A binder for this site on the regulatory protein RecX from Dehalobacter must satisfy mixed chemistry. Exposed isoleucine and leucine side chains lie among charged groups and backbone atoms, so covering the nonpolar surface risks burying a polar group without a partner.

The target sequence: MMNRNQASPKKSVLGAALDFLSRRQLSARQLAGKLEAKGYSAEENAEALRKLEEWKYIDDRQYALSYVKSKETRFSRIRICIELQKAGLDNRMISLVMDEYYPEQQEVQNCLLLGRKMFEQEYRKYQKKSLNDQNRNIHPKELYLRKKVGDKLLAKGYQLDIVKKVLEEIIIFDNL

The starting design, a 75-residue minibinder: SPEELAQTTFRQHRTLADNAQRLDTPDPDPAAARELYEDVKAVAERELANPNLSPALRAKFQGIRAEVERNLRAM

Structure prediction before any mutation:
Amino acid sequence: MMNRNQASPKKSVLGAALDFLSRRQLSARQLAGKLEAKGYSAEENAEALRKLEEWKYIDDRQYALSYVKSKETRFSRIRICIELQKAGLDNRMISLVMDEYYPEQQEVQNCLLLGRKMFEQEYRKYQKKSLNDQNRNIHPKELYLRKKVGDKLLAKGYQLDIVKKVLEEIIIFDNL
Amino acid sequence: SPEELAQTTFRQHRTLADNAQRLDTPDPDPAAARELYEDVKAVAERELANPNLSPALRAKFQGIRAEVERNLRAM
Repeated sequence: MMNRNQASPKKSVLGAALDFLSRRQLSARQLAGKLEAKGYSAEENAEALRKLEEWKYIDDRQYALSYVKSKETRFSRIRICIELQKAGLDNRMISLVMDEYYPEQQEVQNCLLLGRKMFEQEYRKYQKKSLNDQNRNIHPKELYLRKKVGDKLLAKGYQLDIVKKVLEEIIIFDNL
Repeated sequence: SPEELAQTTFRQHRTLADNAQRLDTPDPDPAAARELYEDVKAVAERELANPNLSPALRAKFQGIRAEVERNLRAM
């Protein structure tokens, strides 16, 4: 009977860290968490992180820039800030990166663009529902779409004020 | 300033907790509400781990963490 749990020789902490980094970009805190989960000591982790930061294999500012660029079209500034905080980034660094690369004036426009895409998707669902449902209790088109798109935008972390303004613009121009 | 940044972080938590509460009903997306609640909890715990957090902000983060924990248990 084979032992499925036979341990492999333990890699050095630096070797394990480089393996994690080869798969995706990580913040310093995320990498520390992965090394801890693999059983490396706090001392081993601290030394590896220090070397990797010195050698520029991890860089929390670059992590933040890449994250903002990848998420700004689909998430609010608040949601992105929370995710960067969860990744362990310093609040001052987060503020500087967000102000430069996702300023507040861009957020309303991004919410509108995302909301128009969601509206189109939900409108197609509404059409299918009304064609396939023999029940005459179909919600009014405006009420259905406002609720569905509004809820999706709230889940992306947009403030209610922004969501309301965006929905008013979408409904007026697409349903008049 | 560090105090201003922490106050901004709390307002962000408040906004997400409010969004989660609006989503936390039978018709909307309860999975999205849970995700937002869990995010608020995780960041509140990070802020509370700072021994230099002012007493006023500590009370605010303790309060929103407790609120979110109640809402998560009720789901």

All structures and binding outcomes here are predictions from a model, not measurements. The binder meets the target through its first two helices. Each candidate changes binder residues in the incumbent, the best design so far, and is compared with it.

## Candidate 1: N19D

In the first helix, N19 rests against target L154 and hydrogen bonds to the backbone of L154 and Y158. With N19D, computed binding goes down sharply, and the model finds no reliable pose. Asparagine can donate hydrogen bonds to backbone carbonyls, whereas aspartate cannot, so the change probably strands a charge at the interface.

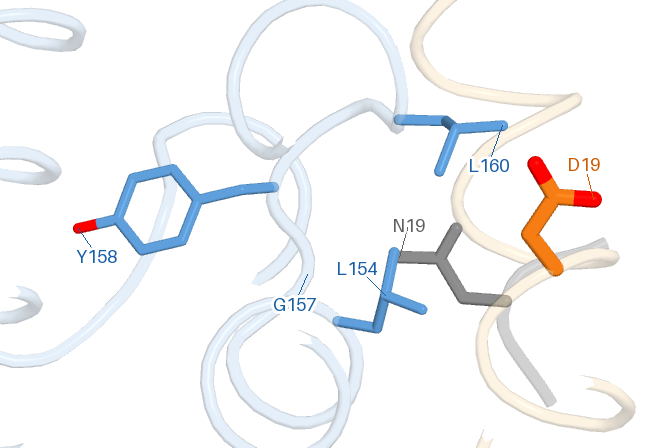
N19D laid onto the earlier pose near target L154, G157, Y158 and L160, with the old side chain gray, the new one orange and target residues blue. Dashes in these pictures mark polar contacts in a single prediction; the text counts only contacts that most of the models share.

## Candidate 2: L16K, L23F, V43I

L16 lies against target I78, I82 and G157, and L23 against D151 and A155. On the second helix, V43 meets target I82, Q85 and K86. The candidate scores far below the incumbent, with no dependable placement. Lysine may bring charge into a nonpolar patch, or the larger side chains may crowd it, but the effects cannot be separated.

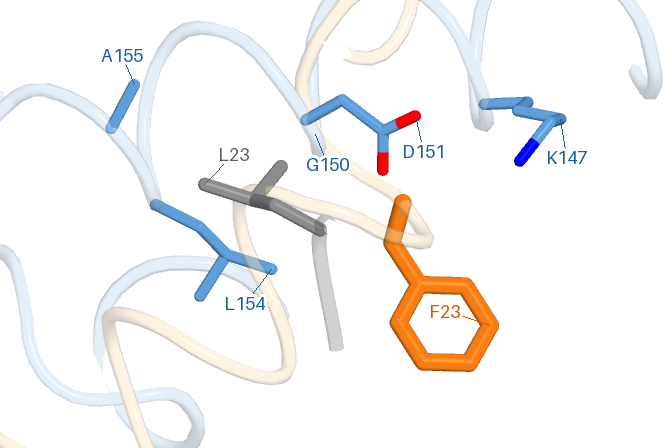
L23F laid onto the earlier pose near target D151, L154 and A155.

## Candidate 3: P2D

P2, at the start of the first helix, has no lasting contact with the target. Computed binding stays about level with P2D, and the incumbent remains. The aspartate forms a salt bridge with target R92, but an ion pair at an exposed edge probably gains little over contact with water.

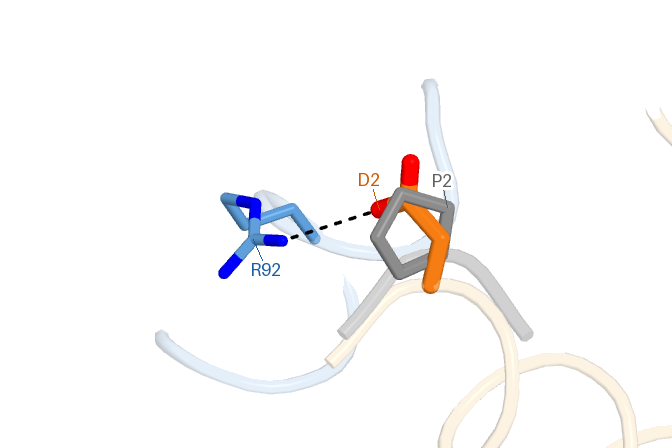
P2D beside target R92.

## Candidate 4: L16I, L23P, D27E

L16 covers target I78 and I82, L23 meets D151 and A155, and the binder's loop residue D27 grazes target K147. This candidate is much less likely to bind, by the model, and its pose is uncertain. Proline is a natural suspect because it interrupts a helix's backbone hydrogen bonding, although the other changes may contribute.

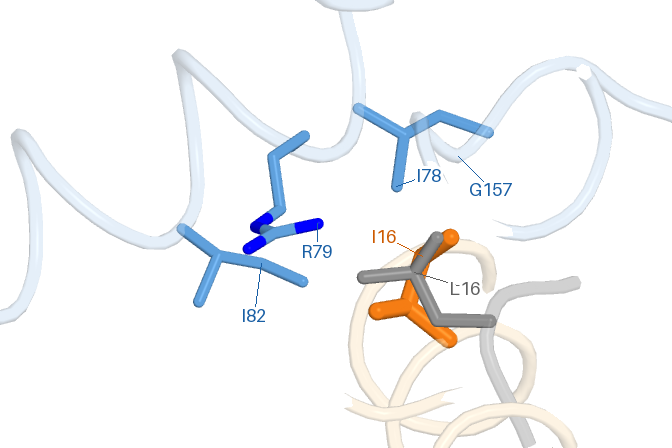
L16I near target I78, R79, I82 and G157.

## Candidate 5: L5T, E35Y, A42Y

L5 rests on target N91 and R92. In the second helix, E35 forms a salt bridge with target R79, and A42 just reaches K86. The combination is expected to be a weaker binder, and no trustworthy pose emerges. Losing the acidic partner of R79 is a plausible cause, as is the added aromatic bulk.

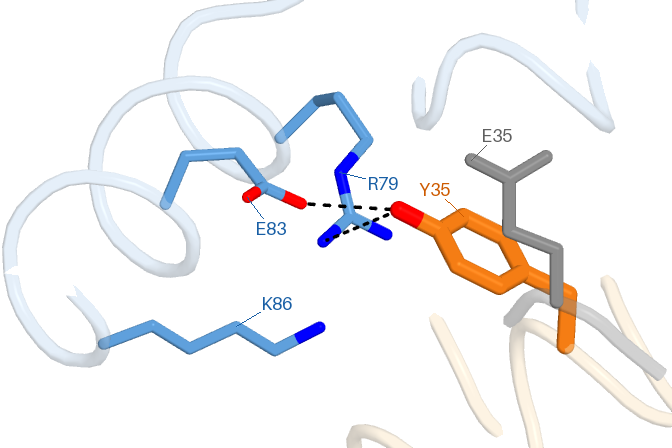
E35Y near target R79, E83 and K86.

## Candidate 6: D39Y

D39 forms salt bridges with target R79 and K86, despite lying near the like-charged E83. Computed binding goes down steeply with D39Y, leaving no settled pose. A large neutral ring cannot replace those ion pairs, which suggests that a compact acid suits this basic patch.

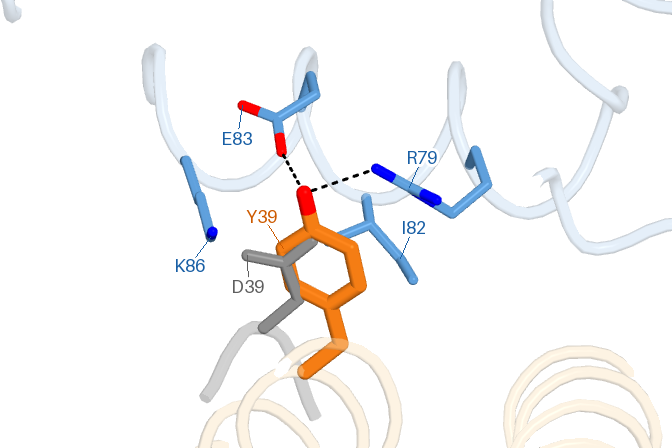
D39Y among target R79, I82, E83 and K86.

## Candidate 7: E47Q

E47, farther along the second helix, hydrogen bonds to target N91. E47Q scores below the incumbent. The glutamine only brushes N91, and binder R46 loses both its packing on target Q85 and its hydrogen bond to the L89 backbone. The carboxylate may be the better acceptor and may also help position the neighboring arginine.

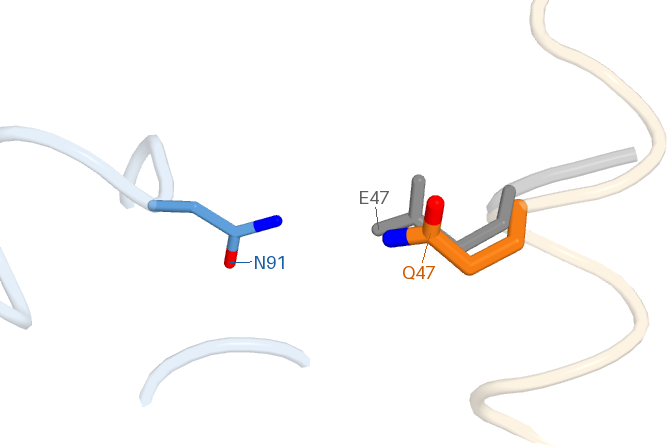
E47Q beside target N91.

## Candidate 8: L5D, D27Y, P28G

L5 contacts target N91 and R92. In the binder's loop, D27 lightly touches target K147, and P28 skims K147 and D151. Computed binding goes up by a large margin, and all three changes carry forward in a new incumbent.

The contacts do not explain the gain: D5 has no persistent partner, while Y27 and G28 only graze target K147 and D151. A more accommodating loop is possible, but no change can be credited individually.

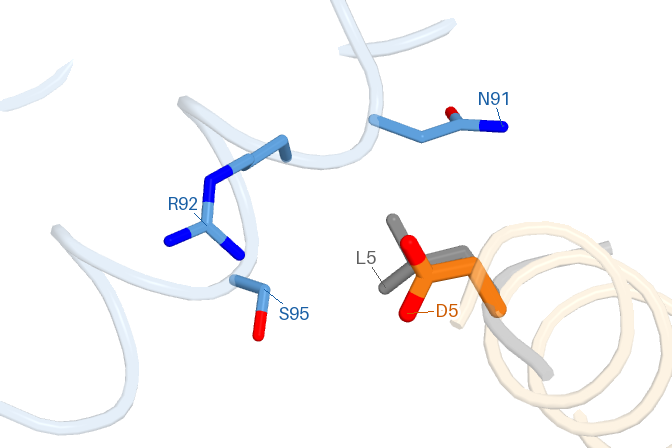
L5D near target N91, R92 and S95.

## Candidate 9: L36D

L36, in the second helix, packs against target R79. L36D scores about even with the incumbent and is not kept. The aspartate forms a salt bridge with R79. Meanwhile, binder Q12 gains contacts with target I82 and Q85, and binder L16 leaves G157. Arginine offers both a hydrocarbon stem and a charged tip, so one useful interaction may simply replace another.

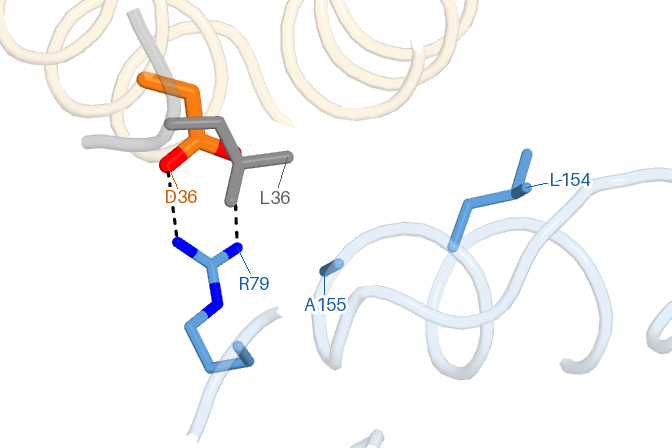
L36D near target R79, L154 and A155.

## Candidate 10: L16M, R22Q, R46I

L16 contacts target I78, I82 and G157, and R22 lies along L154 and L160. R46 packs on target Q85 and hydrogen bonds to N91 and the L89 backbone. Computed binding is essentially unchanged, so the incumbent stands.

M16 preserves the leucine's contacts, Q22 retains only target L154, and I46 makes glancing contact with R29, Q85 and K86. Neither arginine appears indispensable, although gains and losses could cancel.

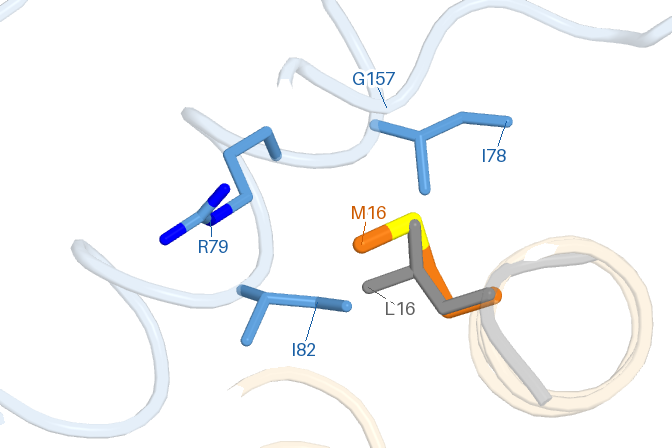
L16M near target I78, R79, I82 and G157.

## Candidate 11: Q12M

Q12, in the first helix, rests against target I78. Q12M is expected to be a stronger binder and becomes the incumbent. Methionine contacts both I78 and C81 on the target, while binder L16 slips away from G157. A flexible, nonpolar side chain probably covers this hydrophobic surface better than an amide that needs hydrogen bonding partners.

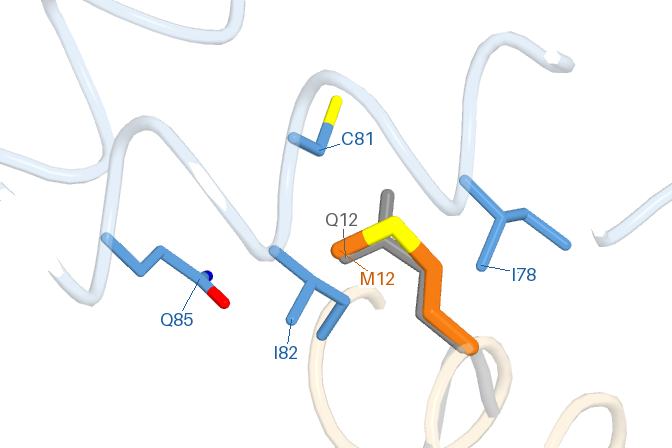
Q12M beside target I78, C81, I82 and Q85.

## Candidate 12: D5L, L23V, L36E

D5 sits at the fringe of target N91 and R92, L23 packs against D151, L154 and A155, and L36 lies on R79. The candidate scores far below the incumbent, and the model cannot place it with confidence. Valine's shorter reach and lower helix propensity could matter, but the restored leucine at position 5 and the new glutamate cannot be excluded.

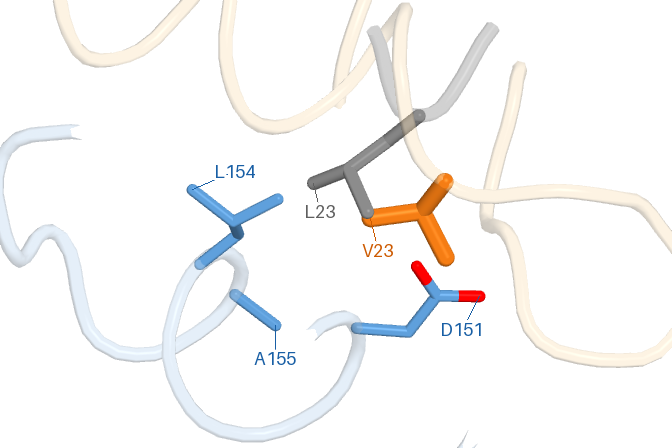
L23V near target D151, L154 and A155.

## Candidate 13: D5S

D5 makes only marginal contact with target N91 and R92. D5S is about as likely to bind, by the model, and the aspartate stays. Serine hydrogen bonds to N91 while binder R46 loses its own bond there, and binder V43 gains contact with target K86. A negative charge at position 5 therefore seems unnecessary.

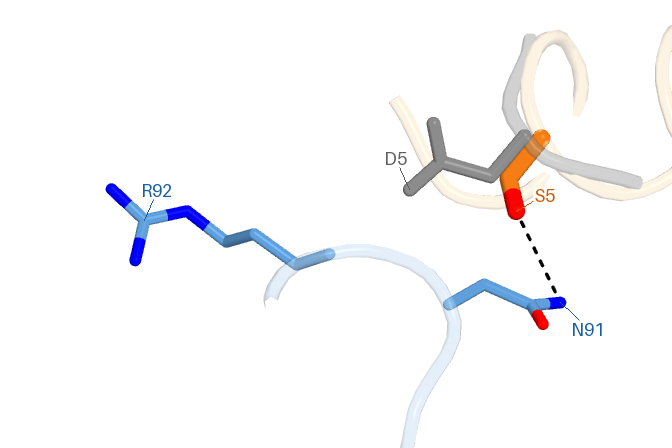
D5S near target N91 and R92.

## Candidate 14: D5Y, T15Y, R46D

D5 borders target N91 and R92, and T15 packs on I78 and Q159. R46 lies against target Q85 and hydrogen bonds to N91 and the backbone of Q85 and L89. Together, these changes send computed binding far down.

Y5 packs on target Q85 and N91, Y15 keeps the threonine's partners, and D46 has no stable contact. Binder H13 gains target I82, but binder D39 and V43 lose it, and binder L36 leaves R79. The second helix seems to loosen, perhaps displaced by the tyrosines or affected by the charge reversal.

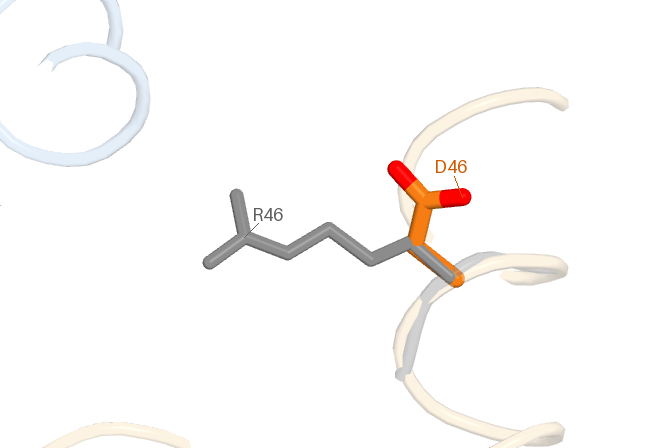
R46D, with the old binder laid onto the new pose and no target residue close enough to draw.

## Candidate 15: Q7R

Q7, in the first helix, has no regular target partner. Q7R leaves computed binding roughly where it was and is set aside. The arginine also finds no partner, consistent with a position facing solvent. Elsewhere, binder R46 loses its bond to the target's L89 backbone and approaches the like-charged R29.

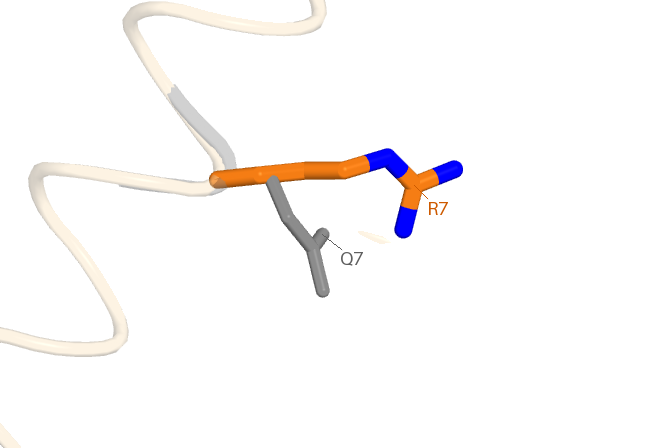
Q7R, with no target residue close enough to draw.

## Candidate 16: H13L

H13, also in the first helix, just touches target I82. H13L scores above the incumbent and replaces it.

Leucine's own contact with I82 remains slight, but its neighbors shift. Binder M12 gains target I82, binder D39 loses it, and binder V43 trades Q85 for K86. Binder R46 gives up its bond to target N91 and nears R29. The benefit may be indirect, with leucine stabilizing the helix or the packing behind the interface.

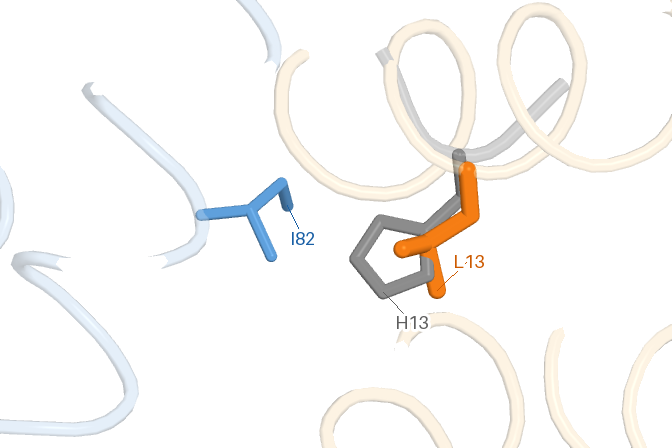
H13L beside target I82.

## Candidate 17: L13F, L23Q, Y27W

L13 grazes target I82, L23 covers D151, L154 and A155, and Y27 skirts K147 and D151. The result is expected to be a much weaker binder, with no reliable pose. Glutamine may be too polar for the leucine's place, though either enlarged side chain could also interfere.

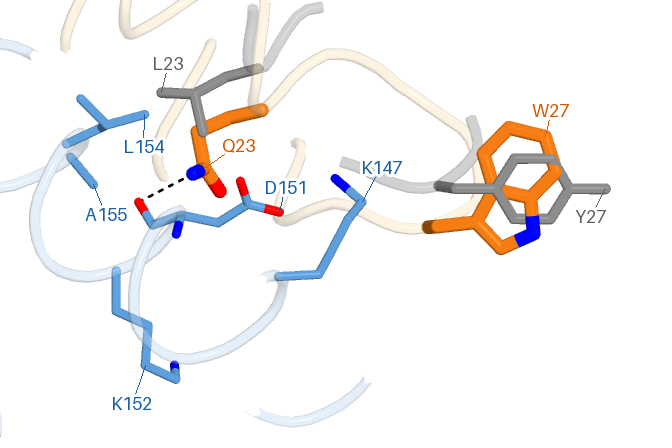
L23Q and Y27W near target K147, D151, L154 and A155.

## Candidate 18: L23R

Here L23, which packs against target D151, L154 and A155, is changed alone. Computed binding goes down sharply. Arginine contacts D151 and hydrogen bonds to its backbone but abandons L154 and A155, while binder L36 picks up A155. The new polar contact apparently cannot compensate for the leucine's fit. Every candidate that replaces L23 fares much worse, including those with nonpolar substitutes, though only this one isolates the position.

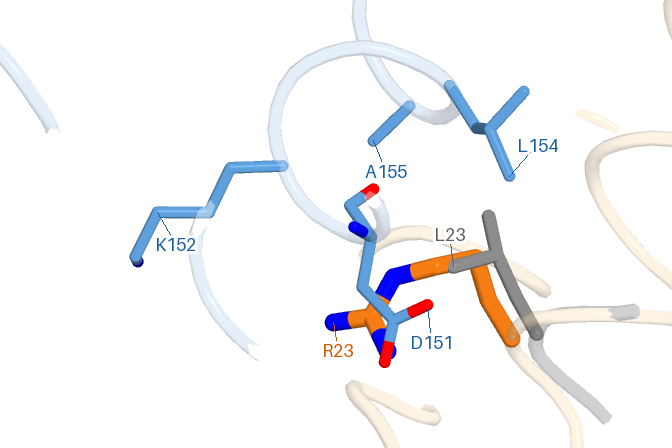
L23R near target D151, K152, L154 and A155.

## The final design

The best design is candidate 16, which carries L5D, Q12M, H13L, D27Y and P28G. It scores far above the start, and the model is confident in its interface.

Its sequence: SPEEDAQTTFRMLRTLADNAQRLDTPYGDPAAARELYEDVKAVAERELANPNLSPALRAKFQGIRAEVERNLRAM

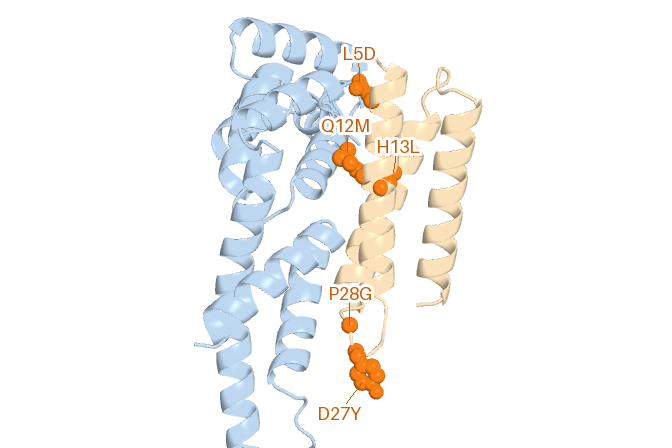
The final complex, with the target pale blue, the binder pale orange and side chains that differ from the start as orange spheres.

## What this target asks of a binder

The predictions favor nonpolar coverage of target I78, C81 and I82, supplied by binder M12, L16 and V43, with L13 alongside. Methionine also appears acceptable at position 16. Against target L154 and A155, they favor leucine at position 23, next to an asparagine at 19 that bonds to the backbone of target L154 and Y158. Binder T9 adds a hydrogen bond to target Q85, and binder T15 and R22 pack along the rim.

On the second helix, the model favors an acid at position 39 for target R79 and K86, with binder E35 also pairing with R79. Position 36 accepts leucine or aspartate. Glutamate is preferred to glutamine at 47, although it is not among the final design's main contacts. Binder D5, Y27 and G28 are supported as a set, with serine an equal alternative at 5.

The predictions argue against an acid at 19, a bulky neutral ring at 39 and replacing the leucine at 23. They give no reward for extra salt bridges from positions 2 or 36, and suggest looking first for a good nonpolar fit and partners for the polar groups it encloses.